Scientist: Which surface does this minibinder cover on its target, a DUF1033 family protein from Bacillaceae?

Target: MVQNWEVIVTKGESEPWWFFPEWRNDIIEMYTYTDSTAATQKYLSLFQRLKKDFENVKVKKTSLAAFWNNDDVSYCEHCDDDLQIYYGLLILADGEPYQLPESSEMPDIKKREIK

Starting binder: GESEAARVARNMSPEQMYELLREYRRERGRERRFAFNFADPEDFEDLNDPVRRKLIMARILRSSPDLAERFRRQ

Co-folded model of the target and the binder:
């Protein structure tokens, strides 16, 4: 049984689904729960907030979400170039990405992710 | 300035980038937290943008010193 649920918002140079080893340095919000229902409700609440705040969204594996505005770029010194800034939203079960069950609250997002 | 990883990534051909992704996946393919699947075409779509591609390659090179050394010599 999962003992620790994390709902995480990141801000950084990459989408959350890459999970580069240092990805936790990008965390700007973290919420922890012992109850999967509470964690799922928090994830969905944050998803709606972020969807309102950003013009773009992409979701992979039902629950790894990236949000961005096209104008939100920053200079990256180590790449000597401007980078798109991404906000990520994740839900983790004992530290592992959790695929949310399909629900009526998210079905339209899956159909709109074609790139 | 530009880091060495970013310089190597900037100069990679598409063939070199594919090889880097294959080797990185091989290194990380058994980790349960590794969420992307390079066999899934959706996961490769992010690499169509040259800026995204360079950044992802540079991040991979920074994350794997052994791979960085191998591709530095090419």
């Amino acid at each position: 049984m999962v003992q620790n649920w994390e709902v995480i918002v990141t801000k950084g140079e990459s989408e959350p689904w890459w999970f580069f080893p240092e990805w936790r340095n990008d965390i700007i919000e973290m919420y922890t729960y012992t109850d999967s229902t509470a964690a799922t409700q928090k994830y969905l609440s944050l998803f709606q907030r972020l969807k309102k705040d950003f013009e773009n969204v992409k979701v992979k594996k039902t629950s790894l979400a990236a949000f961005w505005n096209n104008d939100d770029v920053s200079y990256c010194e180590h790449c000597d170039d401007d980078l798109q800034i991404y906000y990520g939203l994740l839900i983790l079960a004992d530290g592992e990405p959790y695929q949310l069950p399909e629900s009526s609250e998210m079905p339209d997002i899956k159909k709109r992710e074609i790139k | 300035g530009e880091s060495e990883a970013a310089r190597v990534a900037r100069n990679m051909s598409p063939e070199q980038m594919y090889e880097l992704l294959r080797e990185y996946r091989r290194e990380r393919g058994r980790e349960r937290r590794f969420a992307f699947n390079f066999a899934d075409p959706e996961d490769f779509e992010d690499l169509n943008d040259p800026v995204r591609r360079k950044l992802i390659m540079a991040r991979i090179l920074r994350s794997s010193p052994d791979l960085a050394e191998r591709f530095r010599r090419q």

Colleague: It covers a loop carrying the target's Trp17, Trp18, Phe19 and Phe20, along with basic Lys58, Lys60 and Lys61, acidic Glu15 and Glu22, and the stretch from His78 to Leu83. All structures and binding changes here are computed, with nothing measured at the bench.

Scientist: What happens with F36H, D46E and K54M together?

Colleague: The binder's Phe36 rests against target Trp18, and its Lys54 pairs with Asp81. Its Asp46, in helix 3, hydrogen-bonds to Trp17, touches Trp18 and forms salt bridges with Lys58 and Lys60, close to like-charged Glu15. The mutant is predicted to be tolerated, so the starting design remains the baseline, the best design so far, on which each mutant is built. Glu46 keeps the aspartate's contacts, His36 only grazes target Lys61, and Met54 has no lasting partner.

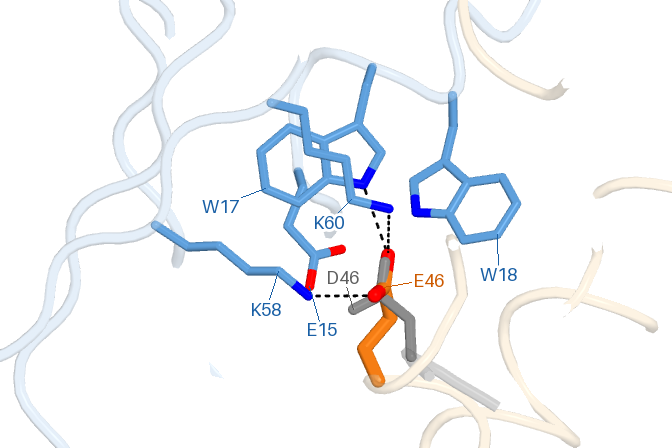
D46E with target Glu15, Trp17, Trp18, Lys58 and Lys60 in blue, the old side chain in gray and the new in orange. Only one of the repeated predictions is pictured each time, with dashes for its possible hydrogen bonds; a bond that most other predictions lack is treated as absent in the text.

Scientist: And D43E?

Colleague: Binder Asp43, in helix 3, forms a salt bridge with target Lys60. Lengthening it is predicted to be damaging. No reliable bound arrangement emerges, but since the charge is unchanged, the acid's placement may matter.

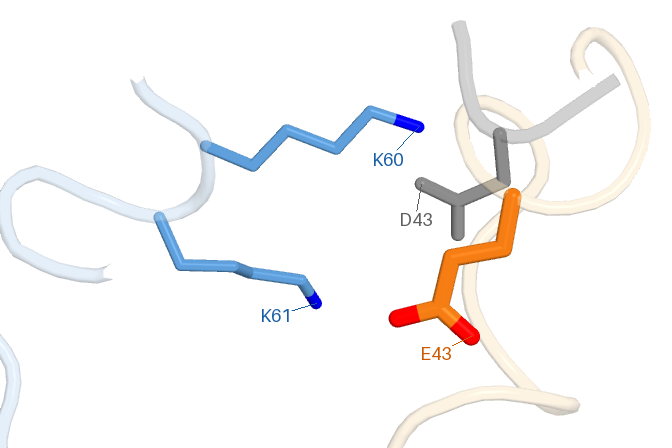
D43E beside target Lys60 and Lys61.

Scientist: What about E45F with R59L?

Colleague: The binder's Glu45, in helix 3, pairs with target Lys58. Its Arg59, in helix 4, hydrogen-bonds to Ser14, lies against Phe20 and pairs with Glu22. This mutant is predicted to be severely damaging, and its position on the target is uncertain. Hydrophobic side chains cannot keep those salt bridges, a plausible cause, though the pair doesn't separate their effects.

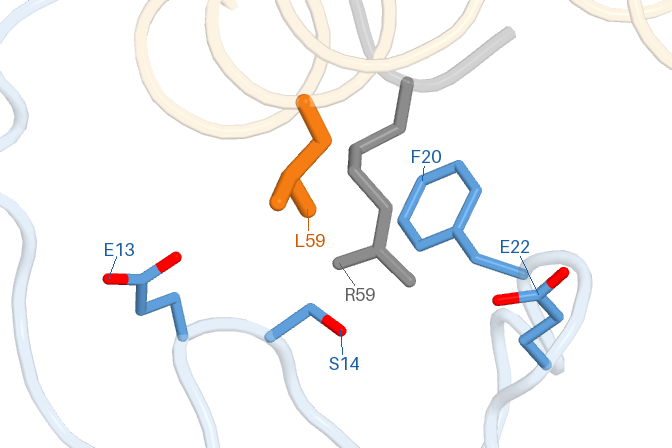
R59L with target Glu13, Ser14, Phe20 and Glu22.

Scientist: How does R33Q fare?

Colleague: Arg33, in a binder loop, hydrogen-bonds to the backbone of target Gly95 and holds Glu96 through packing, a salt bridge and a backbone hydrogen bond. Glutamine is predicted to be tolerated, leaving the baseline unchanged. It hydrogen-bonds to target Trp23 instead, while binder Tyr24 bonds to the backbone of target Phe19, perhaps compensating.

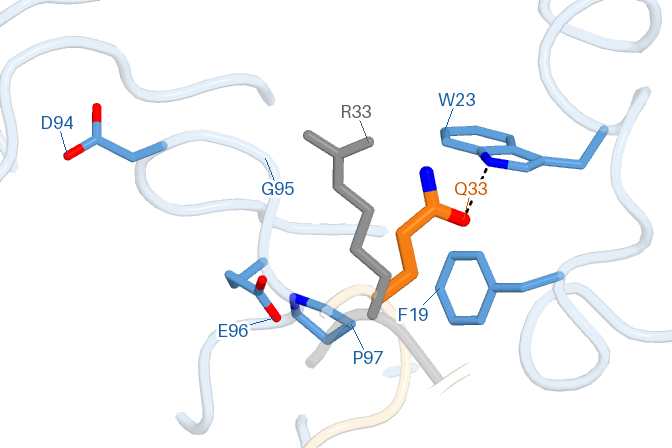
R33Q among target Phe19, Trp23, Gly95 and Glu96.

Scientist: And R59M alone?

Colleague: That replaces the arginine touching target Ser14, Phe20 and Glu22, and is predicted to be damaging. The new contacts cannot be trusted. Methionine is long but uncharged, so both replacements here suggest that arginine's polar tip matters.

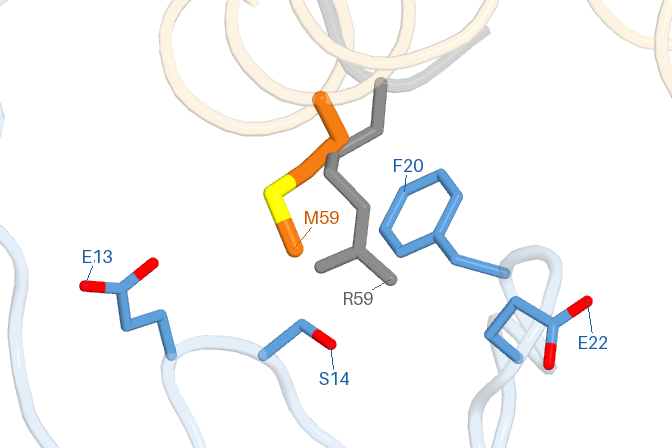
R59M with target Glu13, Ser14, Phe20 and Glu22.

Scientist: Suppose D43E comes with L55V?

Colleague: Binder Asp43 pairs with target Lys60, and Leu55, in helix 4, leans on target Leu83. Together the replacements are predicted to be tolerated, and neither is kept. Glu43 pairs with target Lys61 and Val55 still reaches Leu83, while binder Arg52 leaves target Tyr86. So glutamate can fit at 43, although the contacts don't explain why it fares better alongside valine.

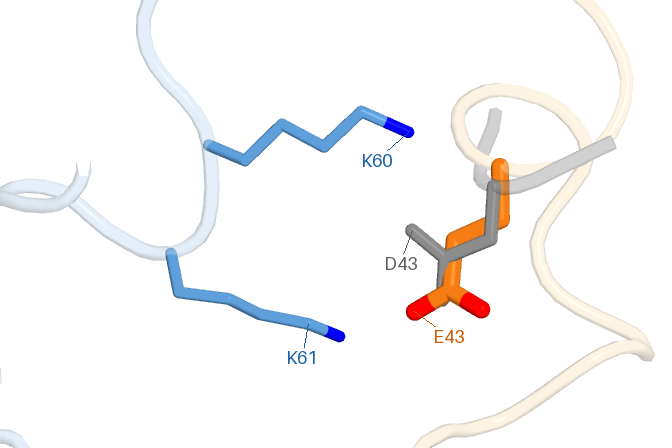
D43E near target Lys60 and Lys61.

Scientist: What does E42L do?

Colleague: Binder Glu42, in helix 3, touches target Lys60 and makes a backbone hydrogen bond to it. Leucine is predicted to be tolerated, with no gain to carry forward. The binder shifts, setting Leu42 against target Trp17 and Trp18. Its Leu21, Tyr24 and Arg25 gain contacts along that target loop, while its Arg59 loses Ser14 and its Ser63 loses Pro21. These gains and losses may cancel.

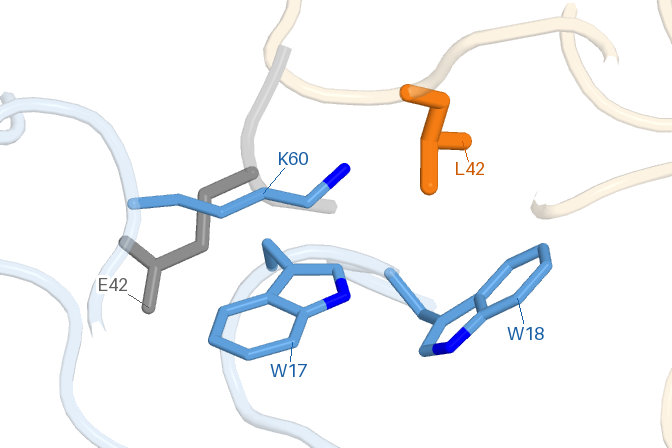
E42L with target Trp17, Trp18 and Lys60, the old binder overlaid on the new pose.

Scientist: How about D43N, E45Y and D46E?

Colleague: Between them, these binder acids engage target Lys58 and Lys60, with Asp46 also touching Trp17 and Trp18. The combination is predicted to be damaging and yields no dependable complex. Removing negative charge opposite the lysines is a likely cause, but no single replacement can be blamed.

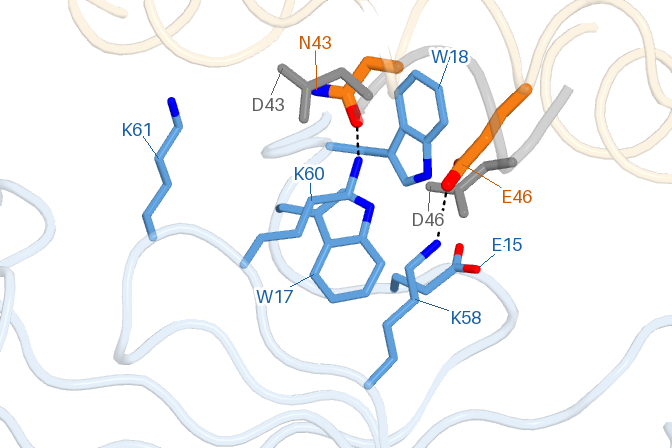
D46E and D43N with target Trp17, Trp18, Lys58, Lys60 and Lys61.

Scientist: And R33N, D46Y and L55V?

Colleague: The binder's Arg33 holds target Gly95 and Glu96, its Asp46 meets the tryptophans and lysines, and its Leu55 touches Leu83. Changing them together is predicted to be damaging. The placement is unreliable, so I can only suspect that bulky, neutral tyrosine suits the acid's site poorly.

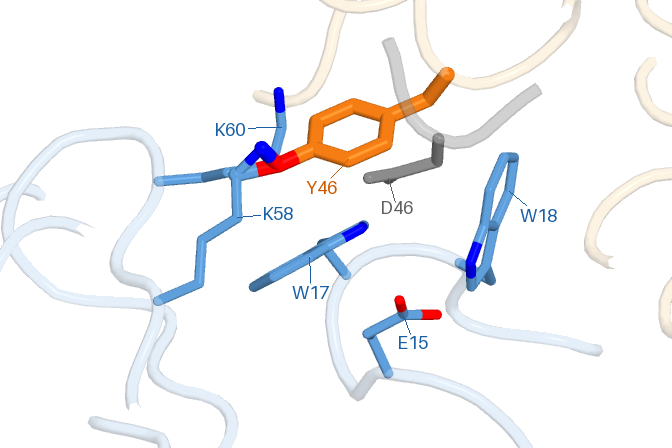
D46Y with target Glu15, Trp17, Trp18, Lys58 and Lys60.

Scientist: What of Y24R, F38I and K54E?

Colleague: The binder's Tyr24, in helix 2, brushes target Phe20 and Pro21, its loop residue Phe38 grazes Trp18, and its Lys54, in helix 4, pairs with Asp81. This set is predicted to be damaging, with no clear binding geometry. Glu54 might repel Asp81, which the earlier methionine would not, and the lost aromatic rings could also contribute.

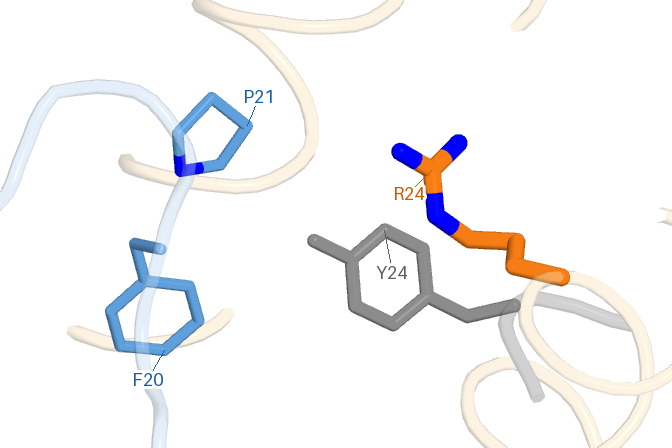
Y24R with target Phe20 and Pro21, the mutant overlaid on the baseline's pose.

Scientist: And E45W by itself?

Colleague: Binder Glu45 pairs with target Lys58. Tryptophan is predicted to be tolerated, and the baseline stands. Trp45 makes no persistent contact, while binder Tyr24 settles against target Phe20. This salt bridge seems dispensable, at least with the neighboring acids intact.

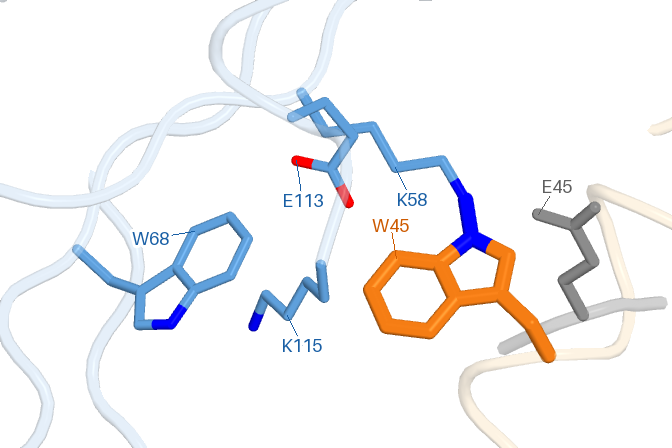
E45W with target Lys58, Trp68, Glu113 and Lys115.

Scientist: What happens with R28Y?

Colleague: Binder Arg28, in helix 2, lies against target Pro21. Its replacement is predicted to be damaging. A rigid ring may fit less well than a flexible chain, but the modelled complex is too uncertain to tell.

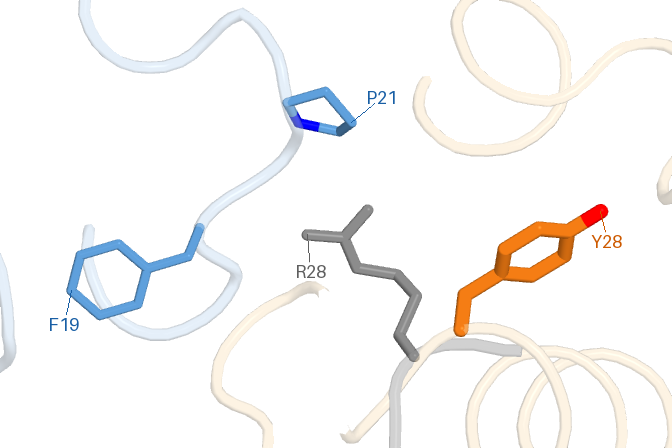
R28Y with target Phe19 and Pro21, the mutant overlaid on the baseline's pose.

Scientist: And S3T?

Colleague: Ser3, in the binder's N-terminal loop, touches target His78 and hydrogen-bonds to its backbone. Threonine is predicted to be advantageous and enters the baseline. It keeps those contacts, while binder Glu2 gains target Asp80 and binder Arg59 loses its bond to Ser14. The branched side chain may steady the loop while preserving the hydroxyl.

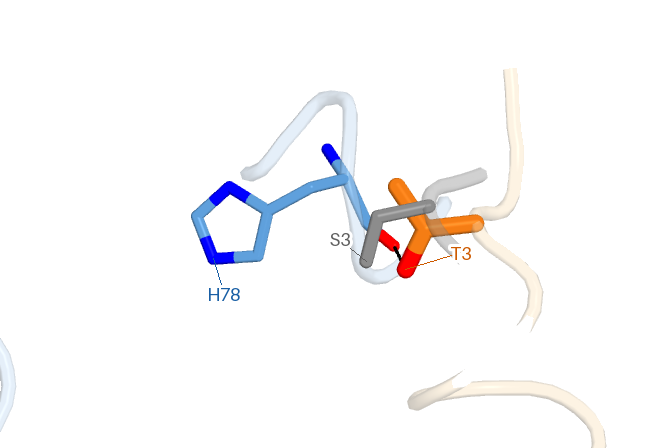
S3T beside target His78.

Scientist: What about adding R32A, N37D and D46E?

Colleague: The binder's loop residues Arg32 and Asn37 have no regular partners. Its Asp46 engages target Trp17, Lys58 and Lys60, near Glu15. The mutant is predicted to be advantageous, and all three replacements are carried forward. Ala32 stays unengaged, Asp37 pairs with target Lys61, and Glu46 adds packing and a hydrogen bond with Trp18.

The binder also shifts. Its Glu31 meets target Pro21 and its Phe34 meets Trp23 and Leu64, while its N-terminal region loses some contacts with His78, Cys79 and Asp80. Better charge matching may help, but D46E appeared earlier in mutants that brought no gain, so the credit belongs to the combination.

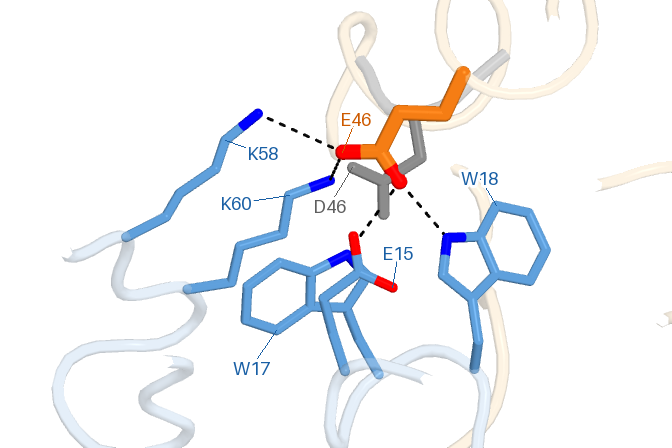
D46E with target Glu15, Trp17, Trp18, Lys58 and Lys60.

Scientist: How do E42K, E46Y and L55A fare?

Colleague: In this baseline, the binder's Glu42 pairs with target Lys58 and Arg112, its Glu46 holds Trp17, Trp18, Lys58 and Lys60, and its Leu55 touches Glu13 and Leu83. Replacing them is predicted to be strongly damaging. Lys42 finds no stable partner, Tyr46 merely brushes Glu15, and Ala55 retains only Leu83. Binder residues 34 to 36 gain contacts with target Trp17 and Trp18, but Phe34 leaves Phe19, Trp23 and Leu64. Losing acids and adding a positive charge opposite a basic patch probably contributes.

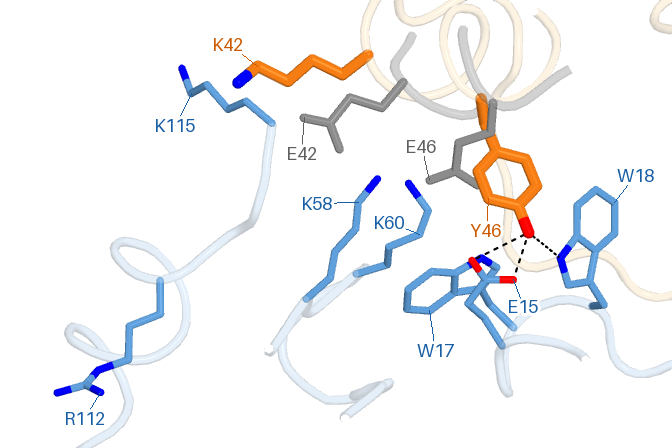
E46Y and E42K with target Glu15, Trp17, Trp18, Lys58, Lys60 and Arg112.

Scientist: And A9G with S63D?

Colleague: Neither binder Ala9, in helix 1, nor Ser63, in helix 4, consistently touches the target in this baseline. The pair is predicted to be advantageous and is kept. Gly9 remains unengaged, Asp63 sits near like-charged target Glu22, and binder Ala6 regains target Cys79. These contacts don't readily explain the gain.

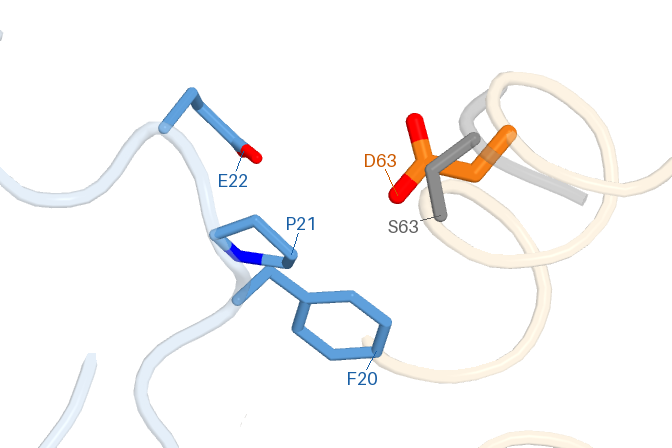
S63D with target Phe20, Pro21 and Glu22.

Scientist: Which design is best overall?

Colleague: The one carrying S3T, A9G, R32A, N37D, D46E and S63D. Together these are predicted to be highly advantageous over the start, and the interface is modelled with confidence.

Final binder: GETEAARVGRNMSPEQMYELLREYRRERGREARFAFDFADPEDFEELNDPVRRKLIMARILRDSPDLAERFRRQ

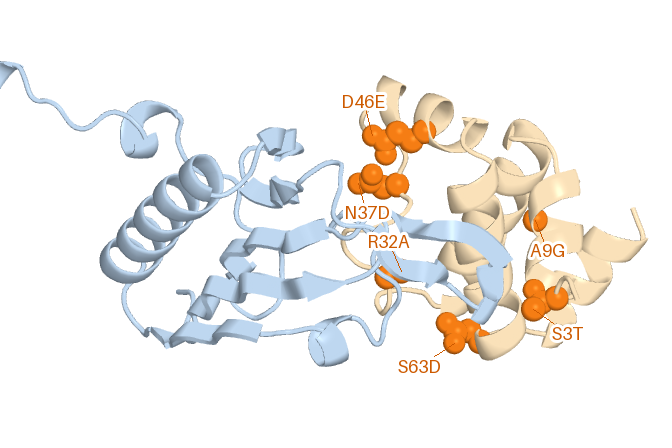
The final complex, with the target pale blue, the binder pale orange and side chains differing from the start as orange spheres.

Scientist: So what does this target want from a binder?

Colleague: The predictions favor hydrophobic cover for its aromatic loop, bordered by matching charges. In the final model, binder Phe34, Phe36, Phe38, Leu47, Ile56 and Ile60 cover target Trp18 to Phe20, though none was tested alone. Binder acids at 37, 42, 43 and 46 face target Lys58, Lys60 and Lys61, with Glu46 also bonding to Trp17 and Trp18. Elsewhere on the binder, they favor arginine at 59 for target Phe20 and Glu22, threonine at 3 for His78, and leucine or valine at 55 for Leu83.

Binder positions 33, 42 and 45 each accept a single replacement in the starting design. The predictions argue against hydrophobic replacements for Arg59, tyrosine at 28, lengthening Asp43 alone, and combinations that put tyrosine at 46 or strip several acids from helix 3.